The surface covered by this binder was mostly helical, and belonged to a MerR-type DNA-binding transcriptional regulator from Comamonadaceae. It mixed exposed glutamines and charged side chains with a run of hydrophobic residues. The design set against it was an 86-residue minibinder.

Target sequence: MRIGELARRTGTTPKALRLYEARGLLGTVARAGSYRQYGEQDVVQVQLIRQAQALGFRLSQLDGLNALHTPAGWTHIATLVATRRAAVARELERLQALAHELATLEAQLHTCDSHPLHLPCAA

Starting binder sequence: SKKIIKKYAKKFAKFFEKVRKEIAPDSPELKAAQKKFKKLAKKASSKRVLLILFLLYIQFFRYKLGGLPEDLAKEGNKLYDEAKNQ

Predicted complex (target, then binder):
Amino acid sequence: MRIGELARRTGTTPKALRLYEARGLLGTVARAGSYRQYGEQDVVQVQLIRQAQALGFRLSQLDGLNALHTPAGWTHIATLVATRRAAVARELERLQALAHELATLEAQLHTCDSHPLHLPCAA
Amino acid sequence: SKKIIKKYAKKFAKFFEKVRKEIAPDSPELKAAQKKFKKLAKKASSKRVLLILFLLYIQFFRYKLGGLPEDLAKEGNKLYDEAKNQ
């Protein structure tokens, strides 16, 4: 299939696919004359790249996807996922602490006697 | 839902069994990978995790086998799309 069909099937763009190829993430792409020819195995690879990006990985982190058949490549991906999970867990803790601070401030601002001039509460 | 995840975990496991039996029926490594996928797919907590595991194992089989036949890769892609659209 040509690049346009690959883009449509995977929900991406020809520009994105050229970037993946330039970064070596699509493996060896066959040619028919001057045209790049993609197969069903390229659909699998593009979908995997897209799923990884949806989880917050950058393209520069995905070199291990070309070596999944090796213990080192598989271990690299597993470590990458674990590191991303730990980073997300730390951010969740930070956001929960911030939400607690905002809830405290909101409660203090809603008391009737908190206003500098002791204005009457709305009935 | 859990019911949909269980349905496709089974279909994906059968797909890898078919690939192994057609291309390398006696490969200890692919037998082990097939069994490991079946265990991991049963533990998948979401459709996204199941789909990612499926894609990762397709690429593992592809690279171990020096490529997948176009028909089997097409079958895998159909199963992926079917599951994603549930």

The structures and binding effects described here were all computed, not measured.

At the start, the binder's third helix lay along target V44, L48 and L55 and reached across to target H69 and W74. Its fourth helix ran past target E40, V43, Q47 and Q51. A script chose the substitutions, all in the binder, and made each mutant from the best design so far.

## Mutant 1

With L56I, F60W and R62L, the mutant was predicted to be a far weaker binder than the starting design. It could not be placed reliably on the target. Originally, binder L56 had rested against target L48 and L68, F60 against target H69 and W74, and R62 had hydrogen-bonded to target Q41. Leucine cannot make that side-chain bond, and the other substitutions altered branching and bulk, so any of them could have been responsible.

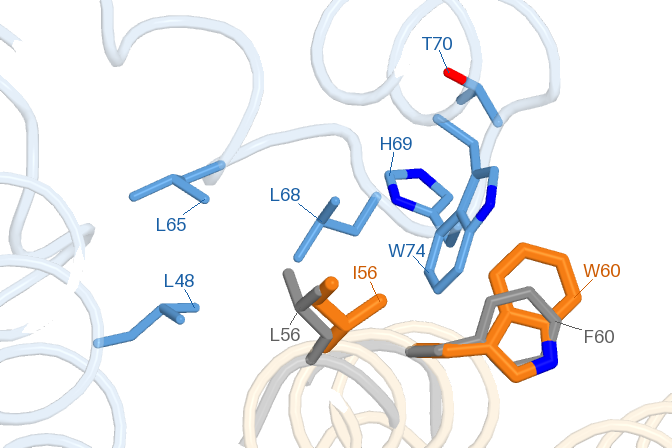
L56I and F60W on the starting pose, near target L48, L68, H69 and W74, with old side chains gray, new ones orange and target residues blue. In every panel, a dashed line is a polar contact in that particular model; the text counts only contacts that most of the models share.

## Mutant 2

For R62H, Y63S and K74D together, modelled binding strength was far below that of the best design so far. No dependable pose emerged. Histidine shortened the side chain facing target Q41, and serine removed a ring that had lain against target N66 and H69. Aspartate put a negative charge beside target E40, where it may have been repelled.

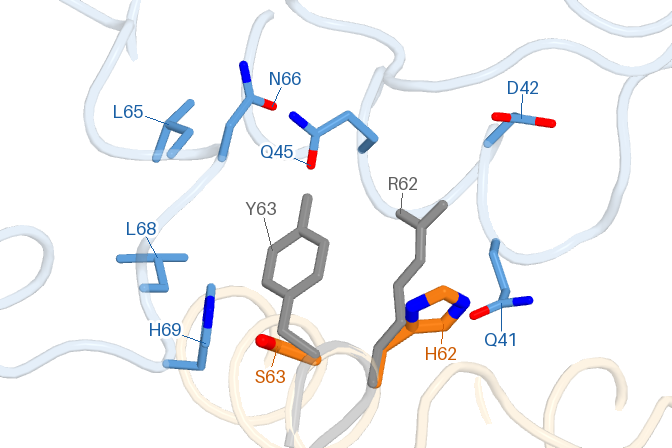
Y63S and R62H on the starting pose, near target Q41, N66 and H69.

## Mutant 3

According to the structural model, R48Y, R62M and Y63E sharply decreased binding, leaving the binder's position uncertain. The mutant gave up the arginines that had hydrogen-bonded to target Q51 and Q41, and exchanged the aromatic ring beside target H69 for a carboxylate. These effects could not be separated.

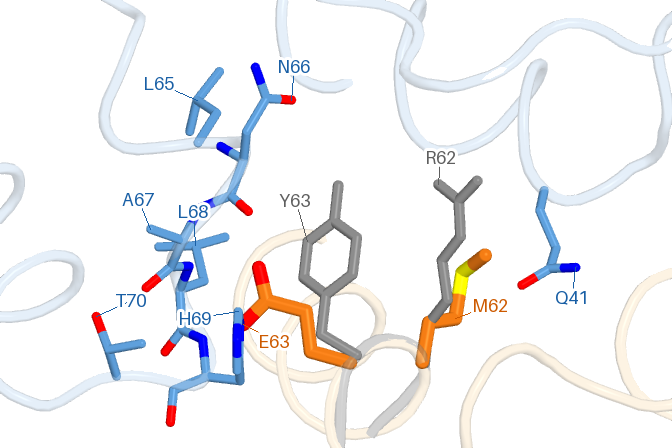
Y63E and R62M on the starting pose, near target Q41, N66 and H69.

## Mutant 4

The mutant carrying Y63F, E70R and Y80F was probably a much weaker binder than the best design so far, by prediction. Its placement was unresolved. Binder Y63 and Y80 each lost a hydroxyl, and Y80 had hydrogen-bonded to target Q51. E70R might have relieved repulsion from target E40, but it also replaced a residue that had bonded to the E40 backbone.

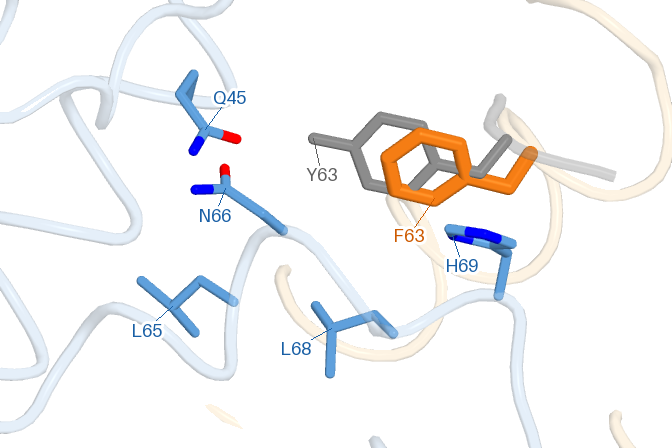
Y63F near target N66 and H69.

## Mutant 5

With Q59V alone, predicted binding strength fell far below that of the best design so far. The model found no convincing complex. Binder Q59 had leaned on target V44 while hydrogen-bonding to target Q45. Valine is shorter and has no polar tip, which suggested that this position needed the reach or hydrogen bonding of glutamine.

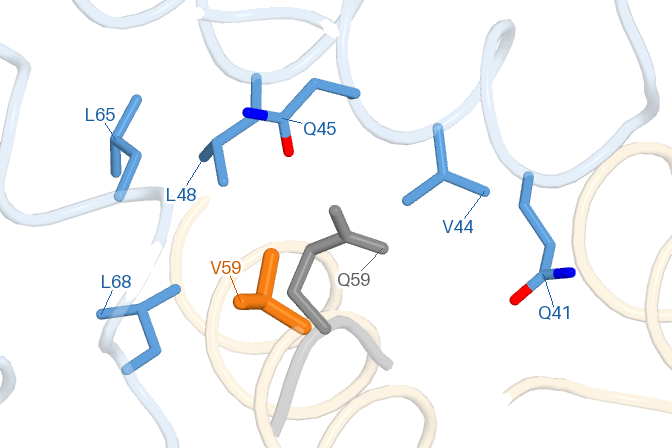
Q59V on the starting pose, near target V44 and Q45.

## Mutant 6

In the model, N77D greatly decreased binding, and no trustworthy pose remained. Binder N77 had touched target V43 and hydrogen-bonded to both the backbone and side chain of target E40. Aspartate has almost the same shape as asparagine, but lacks its donor group and is negatively charged. It probably turned an attraction to E40 into a repulsion.

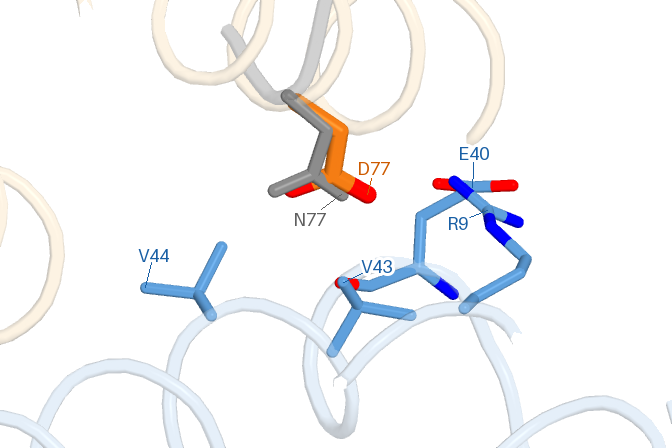
N77D on the starting pose, near target E40 and V43.

## Mutant 7

R62H by itself gave what was predicted to be a far weaker binder than the best design so far. Again the binder had no well-defined position. Histidine can form hydrogen bonds, but may have been too short to meet target Q41 as arginine had. This substitution was therefore enough to account for mutant 2, leaving the effects of Y63S and K74D unknown.

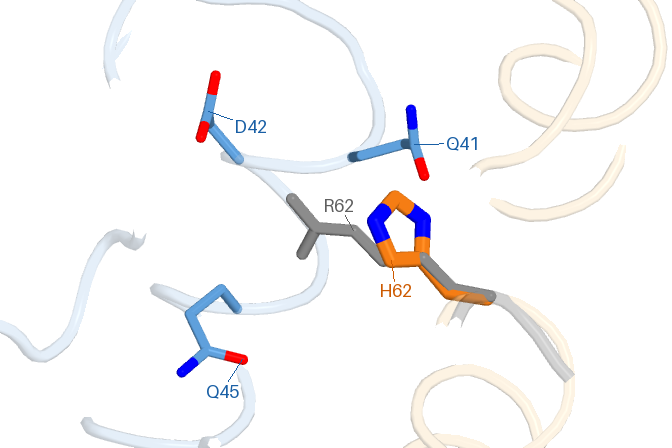
R62H on the starting pose, near target Q41, D42 and Q45.

## Mutant 8

For D81E, computed binding strength was higher than for the best design so far. Binder D81 had only grazed target Q47, whereas glutamate, longer by a methylene, hydrogen-bonded to it. The extra reach probably helped, although binder L55 lost contact with target V44. D81E was carried forward.

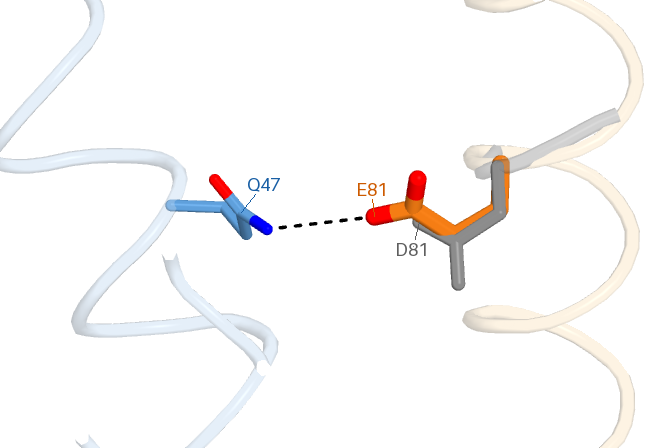
D81E beside target Q47.

## Mutant 9

According to the model, Y57R, Y63M and E70Y decreased binding. Binder Y57 had rested on target W74, but arginine found no lasting partner. M63 touched target H69 and W74 in place of N66 and H69, and Y70 stayed against target E40 without the glutamate's backbone hydrogen bond.

Elsewhere, binder R62 and K64 lost their bonds to the target backbone and F60 left target H69, while binder L55 regained target V44. The losses presumably outweighed the gains.

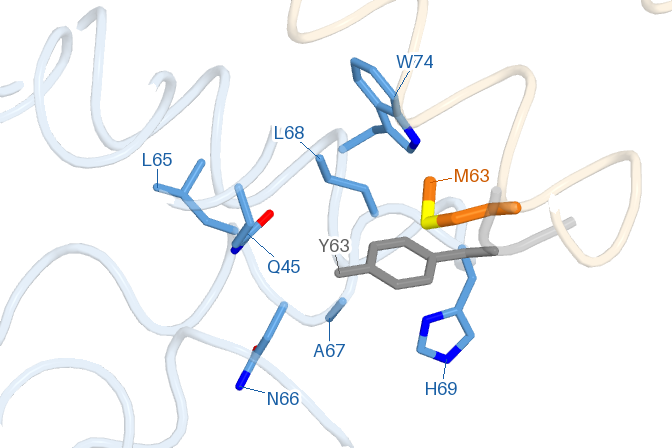
Y63M near target N66, H69 and W74.

## Mutant 10

The K84S mutant was predicted to bind about as well as the best design so far, and was not kept. Binder K84 had merely brushed target Q47, and serine made no steady contact. Binder F60 also left target W74, and E81 lost its bond to target Q47, so that bond may not fully explain mutant 8.

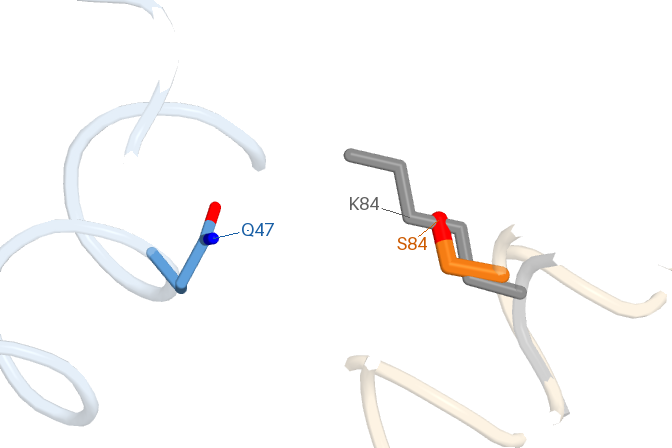
K84S near target Q47.

## Mutant 11

With L56E, L68S and K74S, modelled binding strength was far lower than for the best design so far. The complex could not be predicted with confidence. L56E put a charge against target L48 and L68, a plausible cost because carboxylates are hard to bury. However, the serines also trimmed side chains that had touched target Q41 and E40.

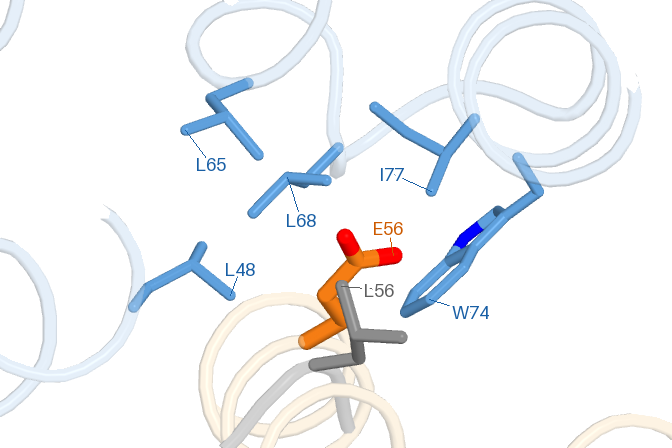
L56E near target L48, L68 and W74.

## Mutant 12

In the structural model, R62W, K64L and K84E together increased binding. Binder W62 lay against target Q41 and hydrogen-bonded to it, much as arginine had. Tryptophan offers a broad face and a donor, perhaps with the reach that histidine lacked. L64 gave up the lysine's contacts with target H69.

Binder E84 formed a salt bridge with target R50, and E81 gained one with target R9. Binder L55 returned to target V44, while binder F60, Y63 and L68 lost interactions with target W74, N66 and Q41, respectively. Better charge matching was a plausible reason for the gain, but no substitution was isolated. All three were carried forward.

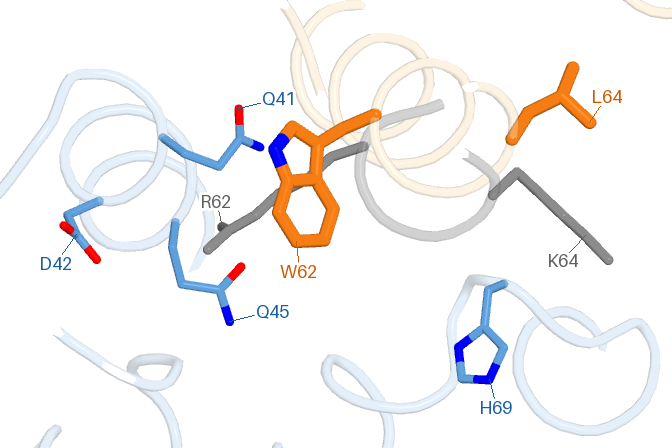
R62W and K64L near target Q41 and H69.

## Mutant 13

The R48Y, Y63F and Y80L mutant was predicted to be a much weaker binder than the best design so far. Binder Y48 kept the hydrogen bond to target Q51 and the contact with target L55, and F63 stayed on target H69 while adding N66. The clearest loss was at binder Y80, which had covered target Q47 and bonded to Q51. Leucine scarcely reached Q47, making it the likeliest cause, though an unproven one.

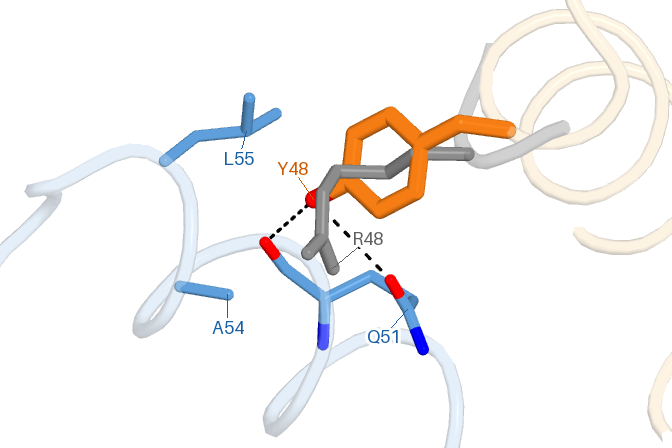
R48Y near target Q51, A54 and L55.

## Mutant 14

For I58H, N77Q and E84D, predicted binding strength was far below that of the best design so far. Binder H58 still touched target V44. Q77 stayed on target V43, but bonded to target Q47 instead of E40. The shorter D84 lost the salt bridge to target R50, and E81 lost its bridge to target R9. Binder F60 regained target W74, but this apparently could not offset the disrupted polar pairings.

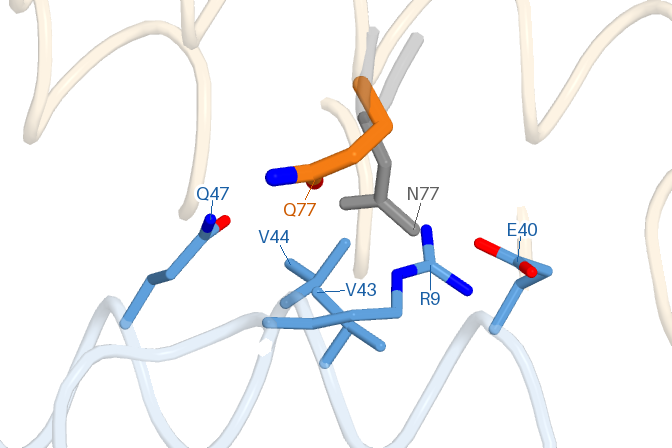
N77Q near target E40, V43 and Q47.

## Mutant 15

According to the model, E22K left binding essentially unaffected. This position lay in the binder's first helix, and neither glutamate nor lysine made steady contact with the target, which probably explained why reversing the charge mattered so little. It was not kept.

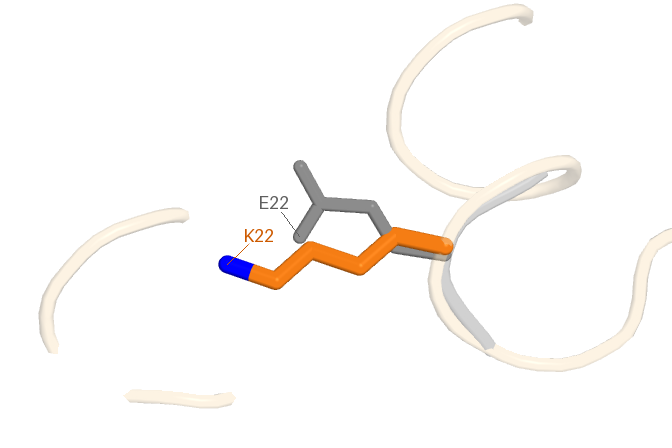
E22K, with no target residue close enough to be drawn.

## Mutant 16

The Y57F mutant was computed to be about as good a binder as the best design so far. Phenylalanine rested on target W74 as tyrosine had, suggesting that the hydroxyl was dispensable. Binder W62 lost its hydrogen bond to target Q41 at no evident cost, so its packing may have mattered more. Y57 was retained.

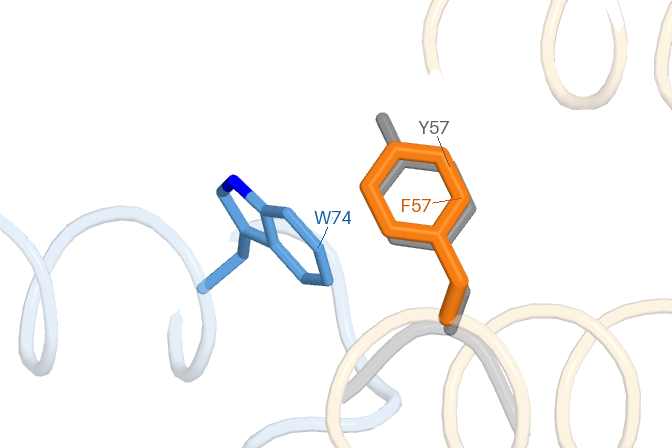
Y57F beside target W74.

## Mutant 17

With I58M, modelled binding strength was level with the best design so far. Isoleucine and methionine both sat against target V44, so this contact seemed to accept either a branched or a flexible hydrophobic side chain. I58 was retained.

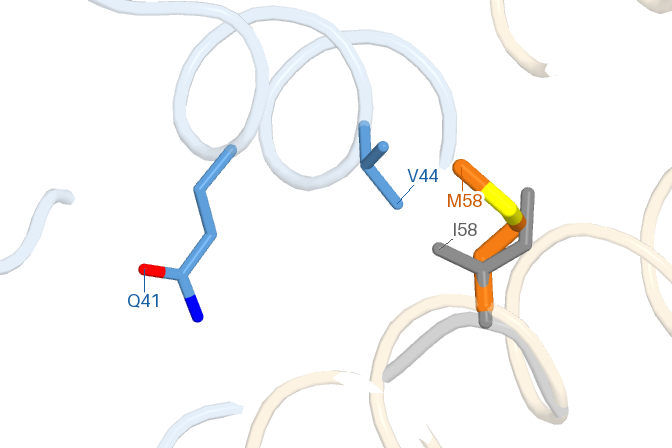
I58M near target Q41 and V44.

## Mutant 18

In the model, R48K, I52L and E70L greatly decreased binding. Binder K48 touched target A54 but lost the arginine's bond to Q51 and its contact with target L55. L52 only skimmed target Q51 and L55, where isoleucine had fitted closely. L70 removed a like charge near target E40 but hardly touched it.

Binder F60 and W62 gained contacts with target W74 and E40, respectively. Even so, chemically conservative changes around target Q51 may have loosened the fit, although E70L could also have contributed.

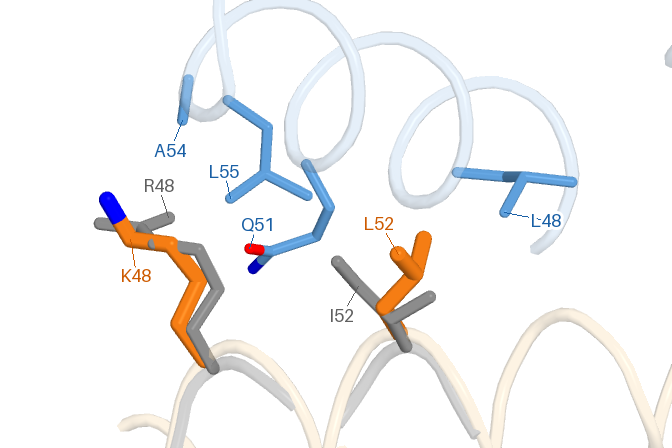
R48K and I52L near target Q51, A54 and L55.

## Mutant 19

The mutant combining S27N, Y57F and I58M was predicted to bind about as well as the best design so far, and was not kept. Binder position 27, in a loop, had no lasting target contact before or after. F57 and M58 stayed on target W74 and V44, as they had singly. Binder W62 added a contact with target E40 without evident benefit.

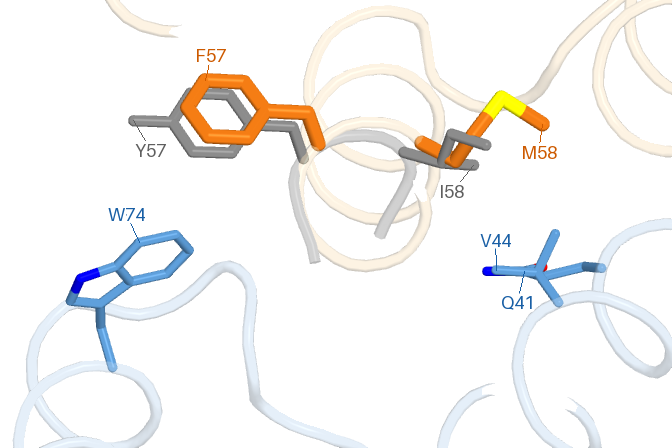
I58M and Y57F near target V44 and W74.

## The resulting design

Mutant 12 was the overall best, carrying R62W, K64L, D81E and K84E. It was predicted to bind far more strongly than the starting design, with a confidently modelled interface.

Final binder sequence: SKKIIKKYAKKFAKFFEKVRKEIAPDSPELKAAQKKFKKLAKKASSKRVLLILFLLYIQFFWYLLGGLPEDLAKEGNKLYEEAENQ

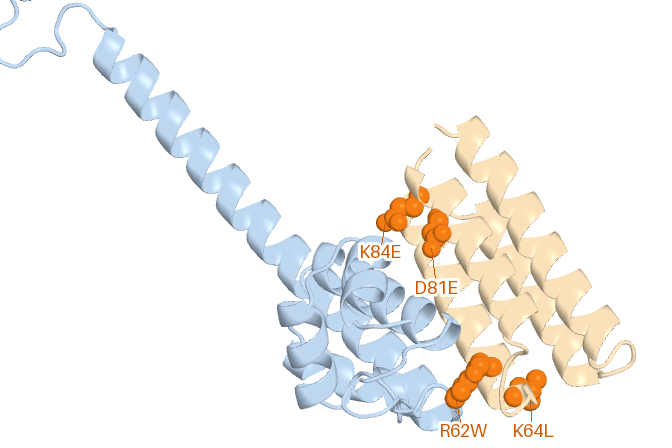
The final complex, with the target pale blue, the binder pale orange and side chains that differ from the start as orange spheres.

## What the target wanted

The predictions favored hydrophobic cover for target V44, L48, L55, L68 and W74, supplied by binder I52, L55, L56, Y57 and I58, with Y63 against target H69. Phenylalanine served equally well at binder position 57, as did methionine at 58.

Around that patch, they favored well-matched polar partners: binder Q59 for target Q45, N77 for target E40, and R48 and Y80 for target Q51. Binder position 62 suited a large side chain, arginine or tryptophan, against target Q41. Glutamates at binder positions 81 and 84 paired with target R9 and R50.

The clearest things to avoid were valine at binder position 59, histidine at 62 and aspartate at 77, each predicted to be very damaging alone. The predictions also disfavored a charge at binder position 56, replacing Y80 and shortening E84, though those changes were seen only in combination with others.